The target is the bifunctional protein PaaZ from Eubacteriales.

Target sequence, possibly a single domain: MVKSASRTITEADIVNFSALTWDHNPLHTNEEFAKTTPHGERIAHGALTFAYSVGLMNMLRRGEGTVIAYAGINVKYTAPVHPGDTIHCVCTVTDKKETKKADRGLIFQKVDVVNQNGVTVVEEECTLMVRRMPAQ

Starting nanobody, numbered sequentially along the chain: EVQLVESGGGLVQPGGSLRLSCAASGFTIDDYVMSWVRQAPGKGLEWVSYIEPGGSRINYADSVKGRFTISRDNSKNTLYLQMNSLRAEDTASYYCARLDVGSNDYDVWGQGTLVTVSS

A model of the two together, with the target as the first chain:
């Protein structure tokens, strides 16, 4: 089990993600509308939180130089992310498989994106293709 | 099978109290955003209270703030609504609902329990 660094999600992150993706849903962009919802304020896009989790995972020391590809990801959004929330990733390797090529393999990971209160906000099942290079 | 079952409704005098219960089965209640939603006779749905996983954020509609308290008991997988200082305008069917965060819509509803506030 490995934990990533933490990152605070700010209003600016939400505004920039809306502009970048063209996802202008008023849940993320209109505070007067968001006040009328049970959330009580704007919330981050689920996809923003997921995208930020990819960055946090890539900053982990052992993964950056050996990952060839993301072969697949299953994502489930489990709680809202509010402006000012701080997230980090908790990663567990669940399986490893050989491929036909001896220089690479598949790593299966469960990644939980967790906020400052210990609440899981995103659940991920990741399949990574990695380079298998023994230390010299 | 995913289910929500409400109980605890009934007839109560103005100023009285009731505690509603919502038993969840087929999922862990603390893993989800849960809400109480009510429907007064002849009216539309009105959200009443909202609780996030872990209990760190709780919201109430202005009409019930200070009088109603949402809580849960994870050992019983049950959501509660403590209703104090009840008024005639609180008369409604009360529903427990689970929010699907991905769709931003309630994906599981209970059958409702009727609360009547009348002298």
């Amino acid at each position: 089990m490995v934990k990533s660094a933490s990152r605070t999600i700010t209003e600016a992150d939400i505004v920039n993600f809306s502009a970048l993706t063209w996802d202008h849903n008023p849940l993320h962009t209109n505070e007067e509308f968001a006040k009328t919802t049970p959330h009580g304020e704007r919330i981050a896009h689920g996809a923003l939180t997921f995208a930020y989790s990819v960055g946090l995972m890539n900053m982990l020391r052992r993964g950056e130089g050996t990952v060839i590809a993301y072969a697949g990801i299953n994502v489930k959004y489990t709680a809202p992310v509010h402006p000012g929330d701080t997230i980090h990733c908790v990663c567990t390797v669940t399986d490893k498989k050989e491929t036909k090529k001896a220089d690479r393999g598949l790593i299966f990971q469960k990644v939980d994106v967790v906020n400052q209160n210990g609440v899981t906000v995103v659940e991920e099942e990741c399949t990574l293709m990695v380079r298998r290079m023994p230390a010299q | 099978e995913v289910q929500l079952v409400e109980s605890g409704g009934g007839l109560v005098q103005p100023g009285g109290s009731l505690r509603l219960s919502c038993a969840a089965s087929g999922f862990t209640i603390d893993d989800y955003v849960m809400s109480w939603v009510r429907q007064a006779p002849g009216k539309g749905l009105e959200w009443v209270s909202y609780i996030e996983p872990g209990g760190s954020r709780i919201n109430y509609a202005d009409s019930v703030k200070g009088r109603f308290t949402i809580s849960r008991d994870n050992s019983k997988n049950t959501l509660y609504l403590q209703m104090n200082s009840l008024r005639a305008e609180d008369t409604a069917s009360y529903y427990c609902a689970r929010l699907d965060v991905g769709s931003n819509d309630y994906d599981v509803w209970g059958q409702g329990t009727l609360v009547t506030v009348s002298s």

All structures and binding effects described here are computed, not measured.

The first mutant, Gly54Leu/Arg57His in CDR2, ranks higher than the starting nanobody. Gly54 only grazes target Val119, whereas leucine rests against both Gly118 and Val119. His57 stays against target His82 but gives up arginine's salt bridge to Asp85, and a few contacts elsewhere disappear. The added hydrophobic packing plausibly outweighs these losses. This mutant becomes the reference, the best design so far, on which new mutations are made.

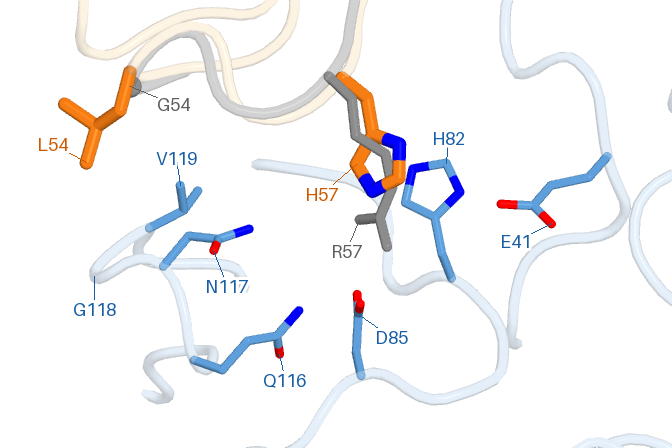
Gly54Leu/Arg57His near target His82, Asp85, Gly118 and Val119, with old side chains gray, new ones orange and target residues blue. The close-ups each come from a single predicted structure, whose polar contacts are dashed; only those that persist from model to model count as bonds in the text.

Leu99Tyr/Asn104Tyr, in CDR3, scores above the reference. Leu99 hardly reaches target His39, while Tyr99 packs against it and hydrogen-bonds to it. Position 104 trades its bond to target His39 for one to His28 and contact with Leu27. Tyrosine offers both a broad ring and a polar tip, which may suit these histidines. Both mutations join the reference.

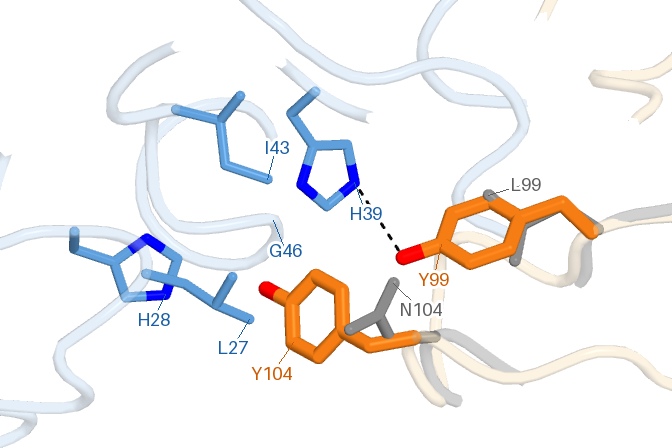
Leu99Tyr/Asn104Tyr beside target Leu27, His28, His39 and Ile43.

Pro53Leu/Leu54Ile/His57Gln ranks far lower than the new reference. Leu53 keeps target Val119 but loses Ala79, and Ile54 exchanges target Gly118 for Asn117. Gln57 hydrogen-bonds to target His82 instead of packing against it. Removing proline may also loosen CDR2, though the three effects cannot be separated.

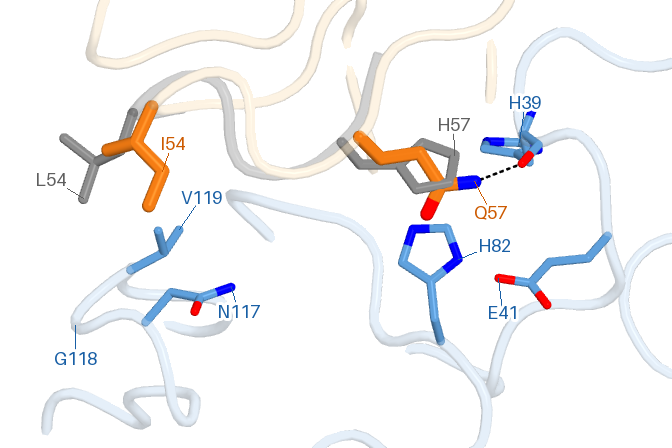
Leu54Ile and His57Gln with target His39, His82, Asn117 and Val119.

Glu52Gln/Ser56Gln is expected to be a much weaker binder. In the reference, Glu52 lies against target Pro80 and His82 and hydrogen-bonds to the histidine, while Ser56 touches target Asn117. The mutant cannot be placed reliably, so its contacts are unknown. Loss of the negative charge and crowding at position 56 are both possible causes.

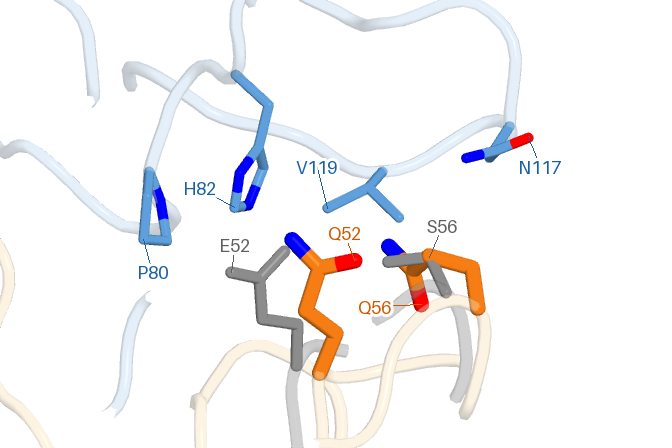
Glu52Gln/Ser56Gln overlaid on the reference pose, near target Pro80, His82 and Asn117.

With Ser103Leu/Tyr104Asp, the design scores far below the reference. Position 103 has no lasting target contact either way. Asp104 merely brushes target Leu27 and His39, losing tyrosine's packing and its bond to His28. A short, charged side chain probably makes a poor partner for the target's leucine.

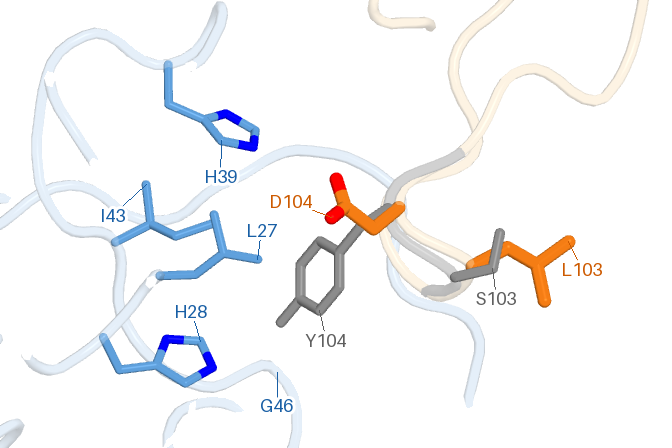
Ser103Leu/Tyr104Asp with target Leu27, His28 and His39.

Tyr50Phe/Asn59Arg also ranks far lower. Phe50 covers target Pro38 and His39 as tyrosine does. Arg59 keeps the hydrogen bond to the backbone of target Pro38 and adds packing from Pro38 to Gly40. The contacts do not explain this drop: touching more of the target need not improve a design.

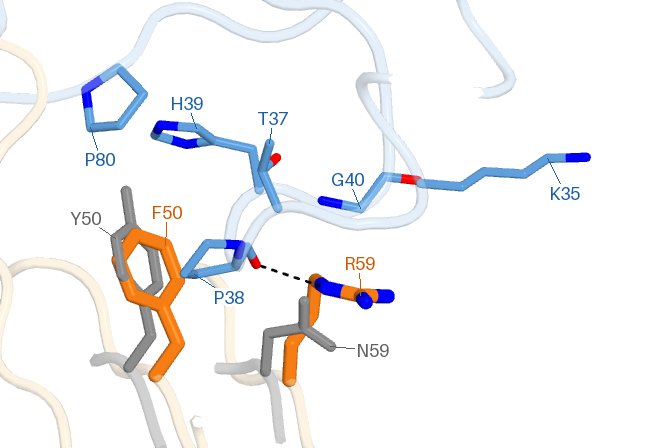
Tyr50Phe/Asn59Arg beside target Pro38, His39 and Gly40.

Tyr50Ile/Ser56Ala scores below the reference. Ile50 reaches target Pro38 but no longer His39, while Ala56 preserves the contact with target Asn117. Elsewhere, binder Tyr32 loses its bond to target Lys76. Isoleucine may cover this patch less well than a flat aromatic ring.

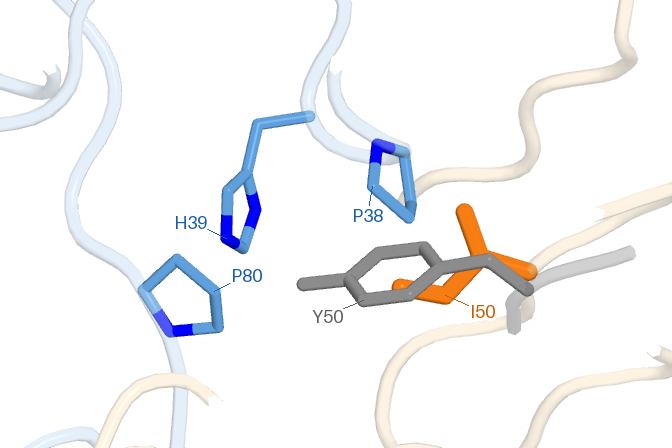
Tyr50Ile with target Pro38, His39 and Pro80.

For Asn59Ser/Val101Asn/Gly102Thr, the prediction is a much weaker binder. Ser59 still bonds to the backbone of target Pro38, and Thr102, like glycine, only skims target Tyr77. Val101 lies along target Tyr77 through Pro80, whereas Asn101 loses Tyr77 and gains a bond to the Ala79 backbone. That bond may not repay the cost of taking a polar amide out of water.

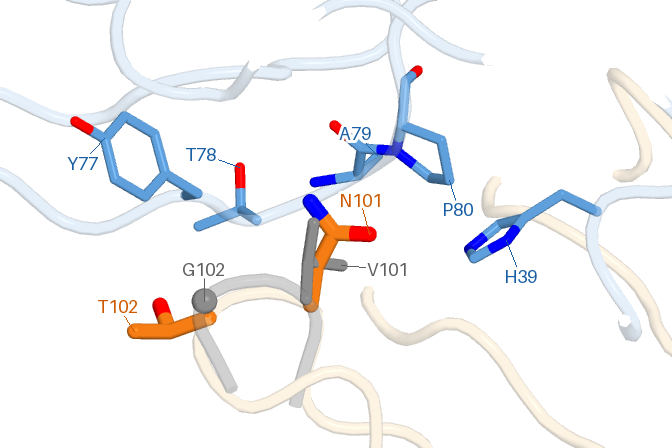
Val101Asn and Gly102Thr alongside target Tyr77, Thr78, Ala79 and Pro80.

Asn59Tyr/Tyr99Arg ranks far lower than the reference, and no dependable binding position emerges. The mutations replace two residues holding one target loop: Asn59 bonds to its backbone at Pro38, and Tyr99 engages its His39. A bulky ring may not fit at 59, and a flexible cation may be a poor substitute at 99.

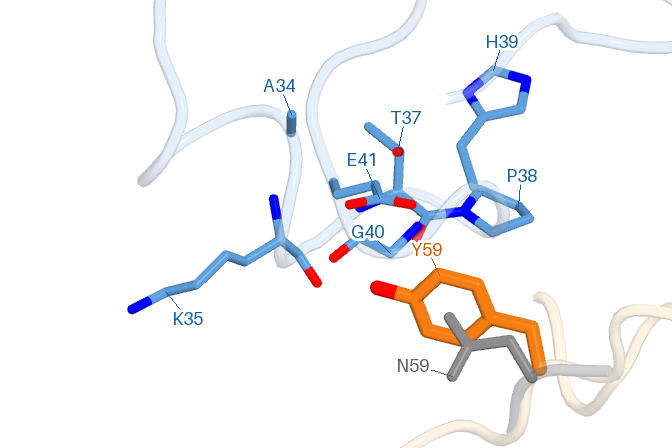
Asn59Tyr overlaid on the reference pose, near target Pro38, His39 and Gly40.

Tyr50Phe/Gly102Thr/Tyr104Ser is expected to be a weaker binder. Phe50 retains its packing, and Thr102 now hydrogen-bonds to the backbone of target Tyr77. However, Ser104 loses hold of target Leu27 and His28, and binder Tyr99 loses its bond to target His39. The new backbone bonding apparently cannot compensate.

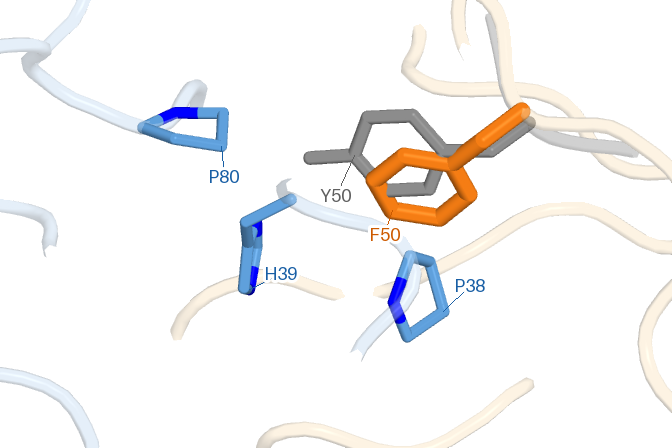
Tyr50Phe beside target Pro38, His39 and Pro80.

Glu52Asn/Tyr99Lys/Val101Met scores far below the reference. The replaced residues engage target His82, His39 and the Tyr77 to Pro80 stretch, respectively. Asparagine is shorter than glutamate and neutral, lysine has no ring, and methionine is longer than valine. Any of these could matter, but the modelled complex is too uncertain to show new contacts.

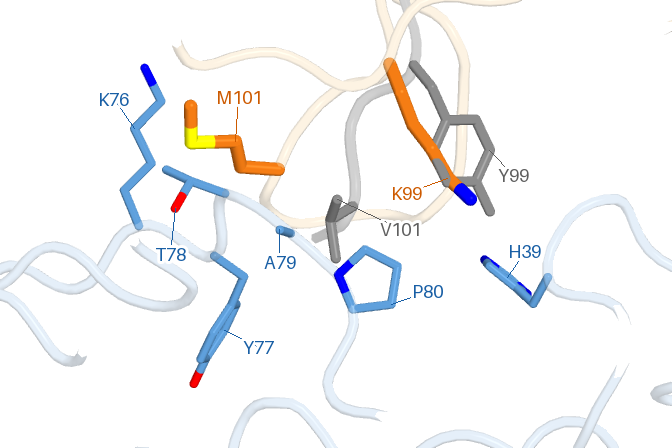
Tyr99Lys and Val101Met overlaid on the reference pose, with target His39 and Tyr77 through Pro80.

Val33Leu/Glu52Gln/Tyr99Ile likewise ranks far lower, with no trustworthy placement. Leucine adds bulk where binder Val33 meets target Ala79, and the other mutations again replace the partners of target His82 and His39. The recurrence suggests that binder Glu52 and Tyr99 matter, although neither is changed alone.

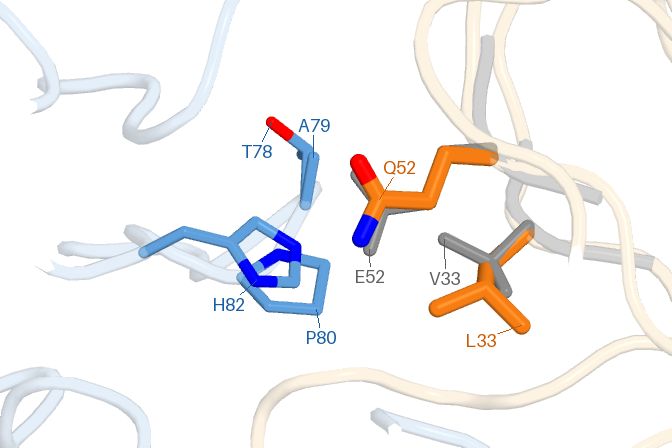
Val33Leu and Glu52Gln overlaid on the reference pose, near target Ala79, Pro80 and His82.

Tyr32Ser/Glu52Ile/Val101Gln is predicted to be a far weaker binder, and its position on the target is unresolved. Serine is probably too short to reproduce Tyr32's bond to target Lys76. Isoleucine's side chain cannot hydrogen-bond to target His82, and glutamine brings a longer, polar group to valine's packing site.

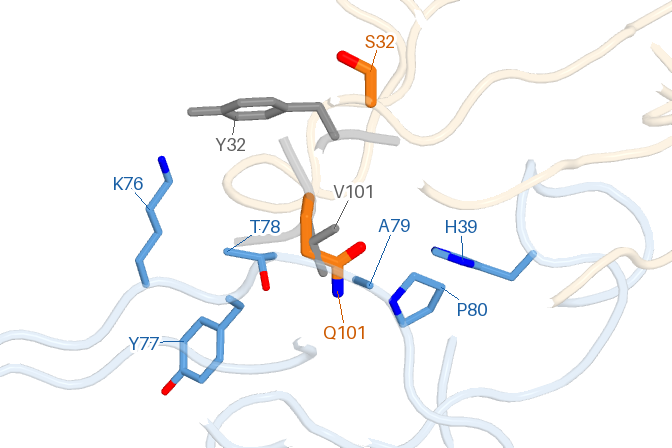
Tyr32Ser and Val101Gln with target Lys76 through Pro80.

Leu54Trp/Tyr104Thr scores far below the reference. Tryptophan keeps target Gly118 and Val119 and adds Asn117, while threonine still touches target Leu27 but makes no bond to His28. The drop could reflect the shorter reach at 104, excess bulk at 54, or both.

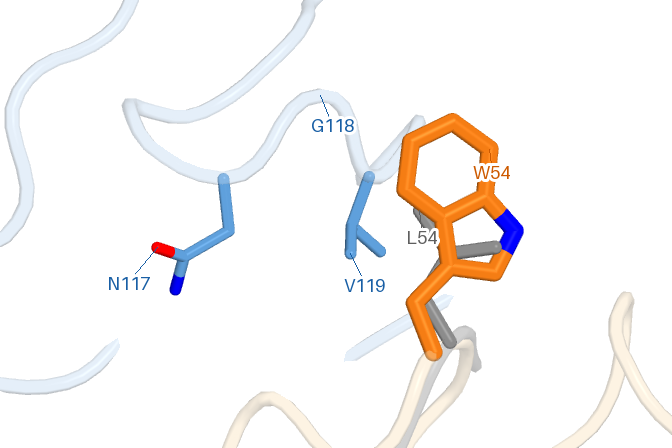
Leu54Trp beside target Asn117, Gly118 and Val119.

Ile29Val/Tyr32His/His57Arg ranks higher than the reference. Arg57 gives up histidine's bond to the backbone of target His39, stays against His82 and restores the salt bridge to Asp85. Position 29 has no persistent target contact before or after, and His32 loses the bond to target Lys76. Elsewhere, binder Trp47 and Asn59 gain bonds to the target backbone at Thr36 and His39, and binder Tyr104 reaches target Ile43. The salt bridge is a plausible contributor, though it is not tested alone. All three mutations enter the reference.

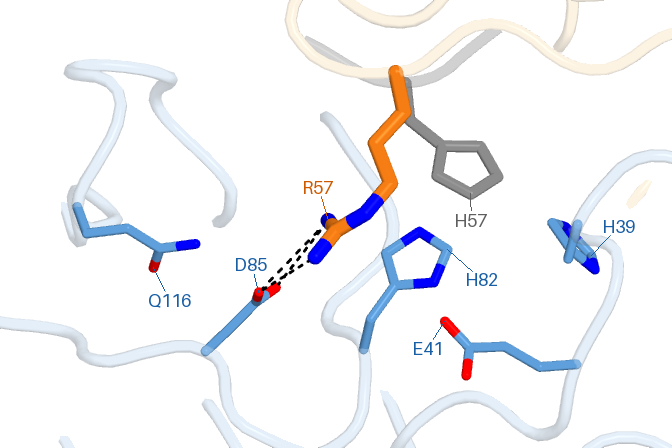
His57Arg with target His39, His82 and Asp85.

Leu54Gly/Tyr104Asn, which restores two starting residues, is expected to be a much weaker binder than this reference. Gly54 loses the contact with target Val119. Asn104 keeps target Leu27 but loses Ile43 and the bond to His28. This supports the value of the two larger side chains as a pair, without showing how much each contributes.

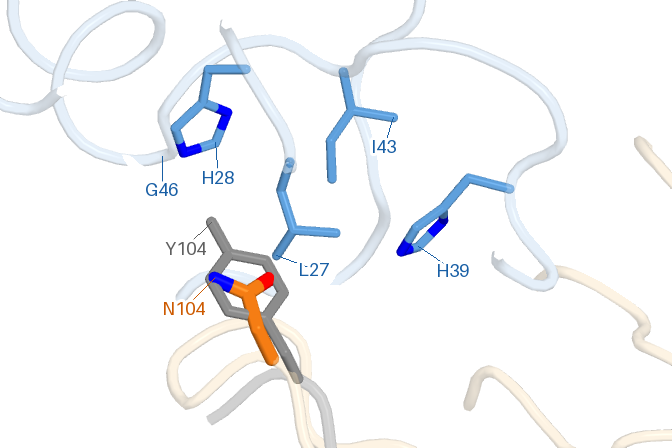
Tyr104Asn beside target Leu27, His28 and Ile43.

The best design overall is therefore the reference produced by Ile29Val/Tyr32His/His57Arg. It ranks far higher than the start and has a confidently predicted interface. With position 57 back to arginine, its net mutations are Ile29Val/Tyr32His/Gly54Leu/Leu99Tyr/Asn104Tyr.

Final sequence: EVQLVESGGGLVQPGGSLRLSCAASGFTVDDHVMSWVRQAPGKGLEWVSYIEPLGSRINYADSVKGRFTISRDNSKNTLYLQMNSLRAEDTASYYCARYDVGSYDYDVWGQGTLVTVSS

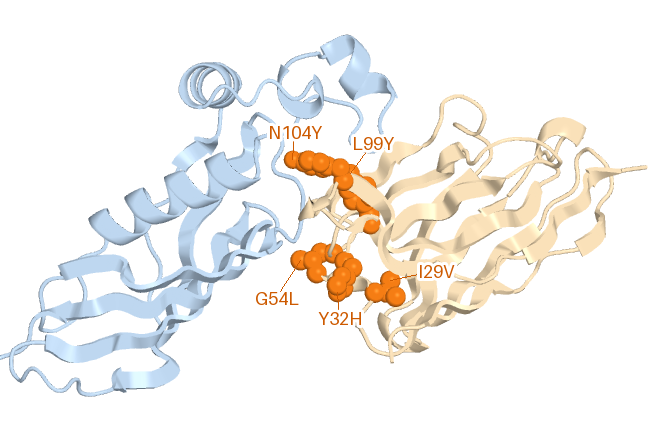
The final complex, with the target pale blue, the binder pale orange and side chains that differ from the start as orange spheres.

The predictions favor a binder that meets the target's histidines with hydrogen bonds and surrounds them with packing. Because mutations always come in groups, the preference at each position is an inference. In CDR3, the favored residues are tyrosine at 99 for target His39, tyrosine at 104 for target Leu27, His28 and Ile43, and a compact, nonpolar valine at 101 along target Tyr77 to Pro80.

In CDR2, they are glutamate at 52 for target His82, arginine at 57 for target Asp85, and proline and leucine at 53 and 54 over target Val119. Binder Trp47, Tyr50 and Asn59 hold the target's Thr36 to His39 segment through aromatic packing and bonds to its backbone. The bond from binder position 32 to target Lys76 appears dispensable.

The predictions argue most strongly against replacing binder Glu52 or Tyr99, since every mutant that does so lacks a reliable placement. They also disfavor designs that shrink position 104, make 101 polar, or replace Tyr50, Leu54 or Asn59, even when the substitute adds contacts.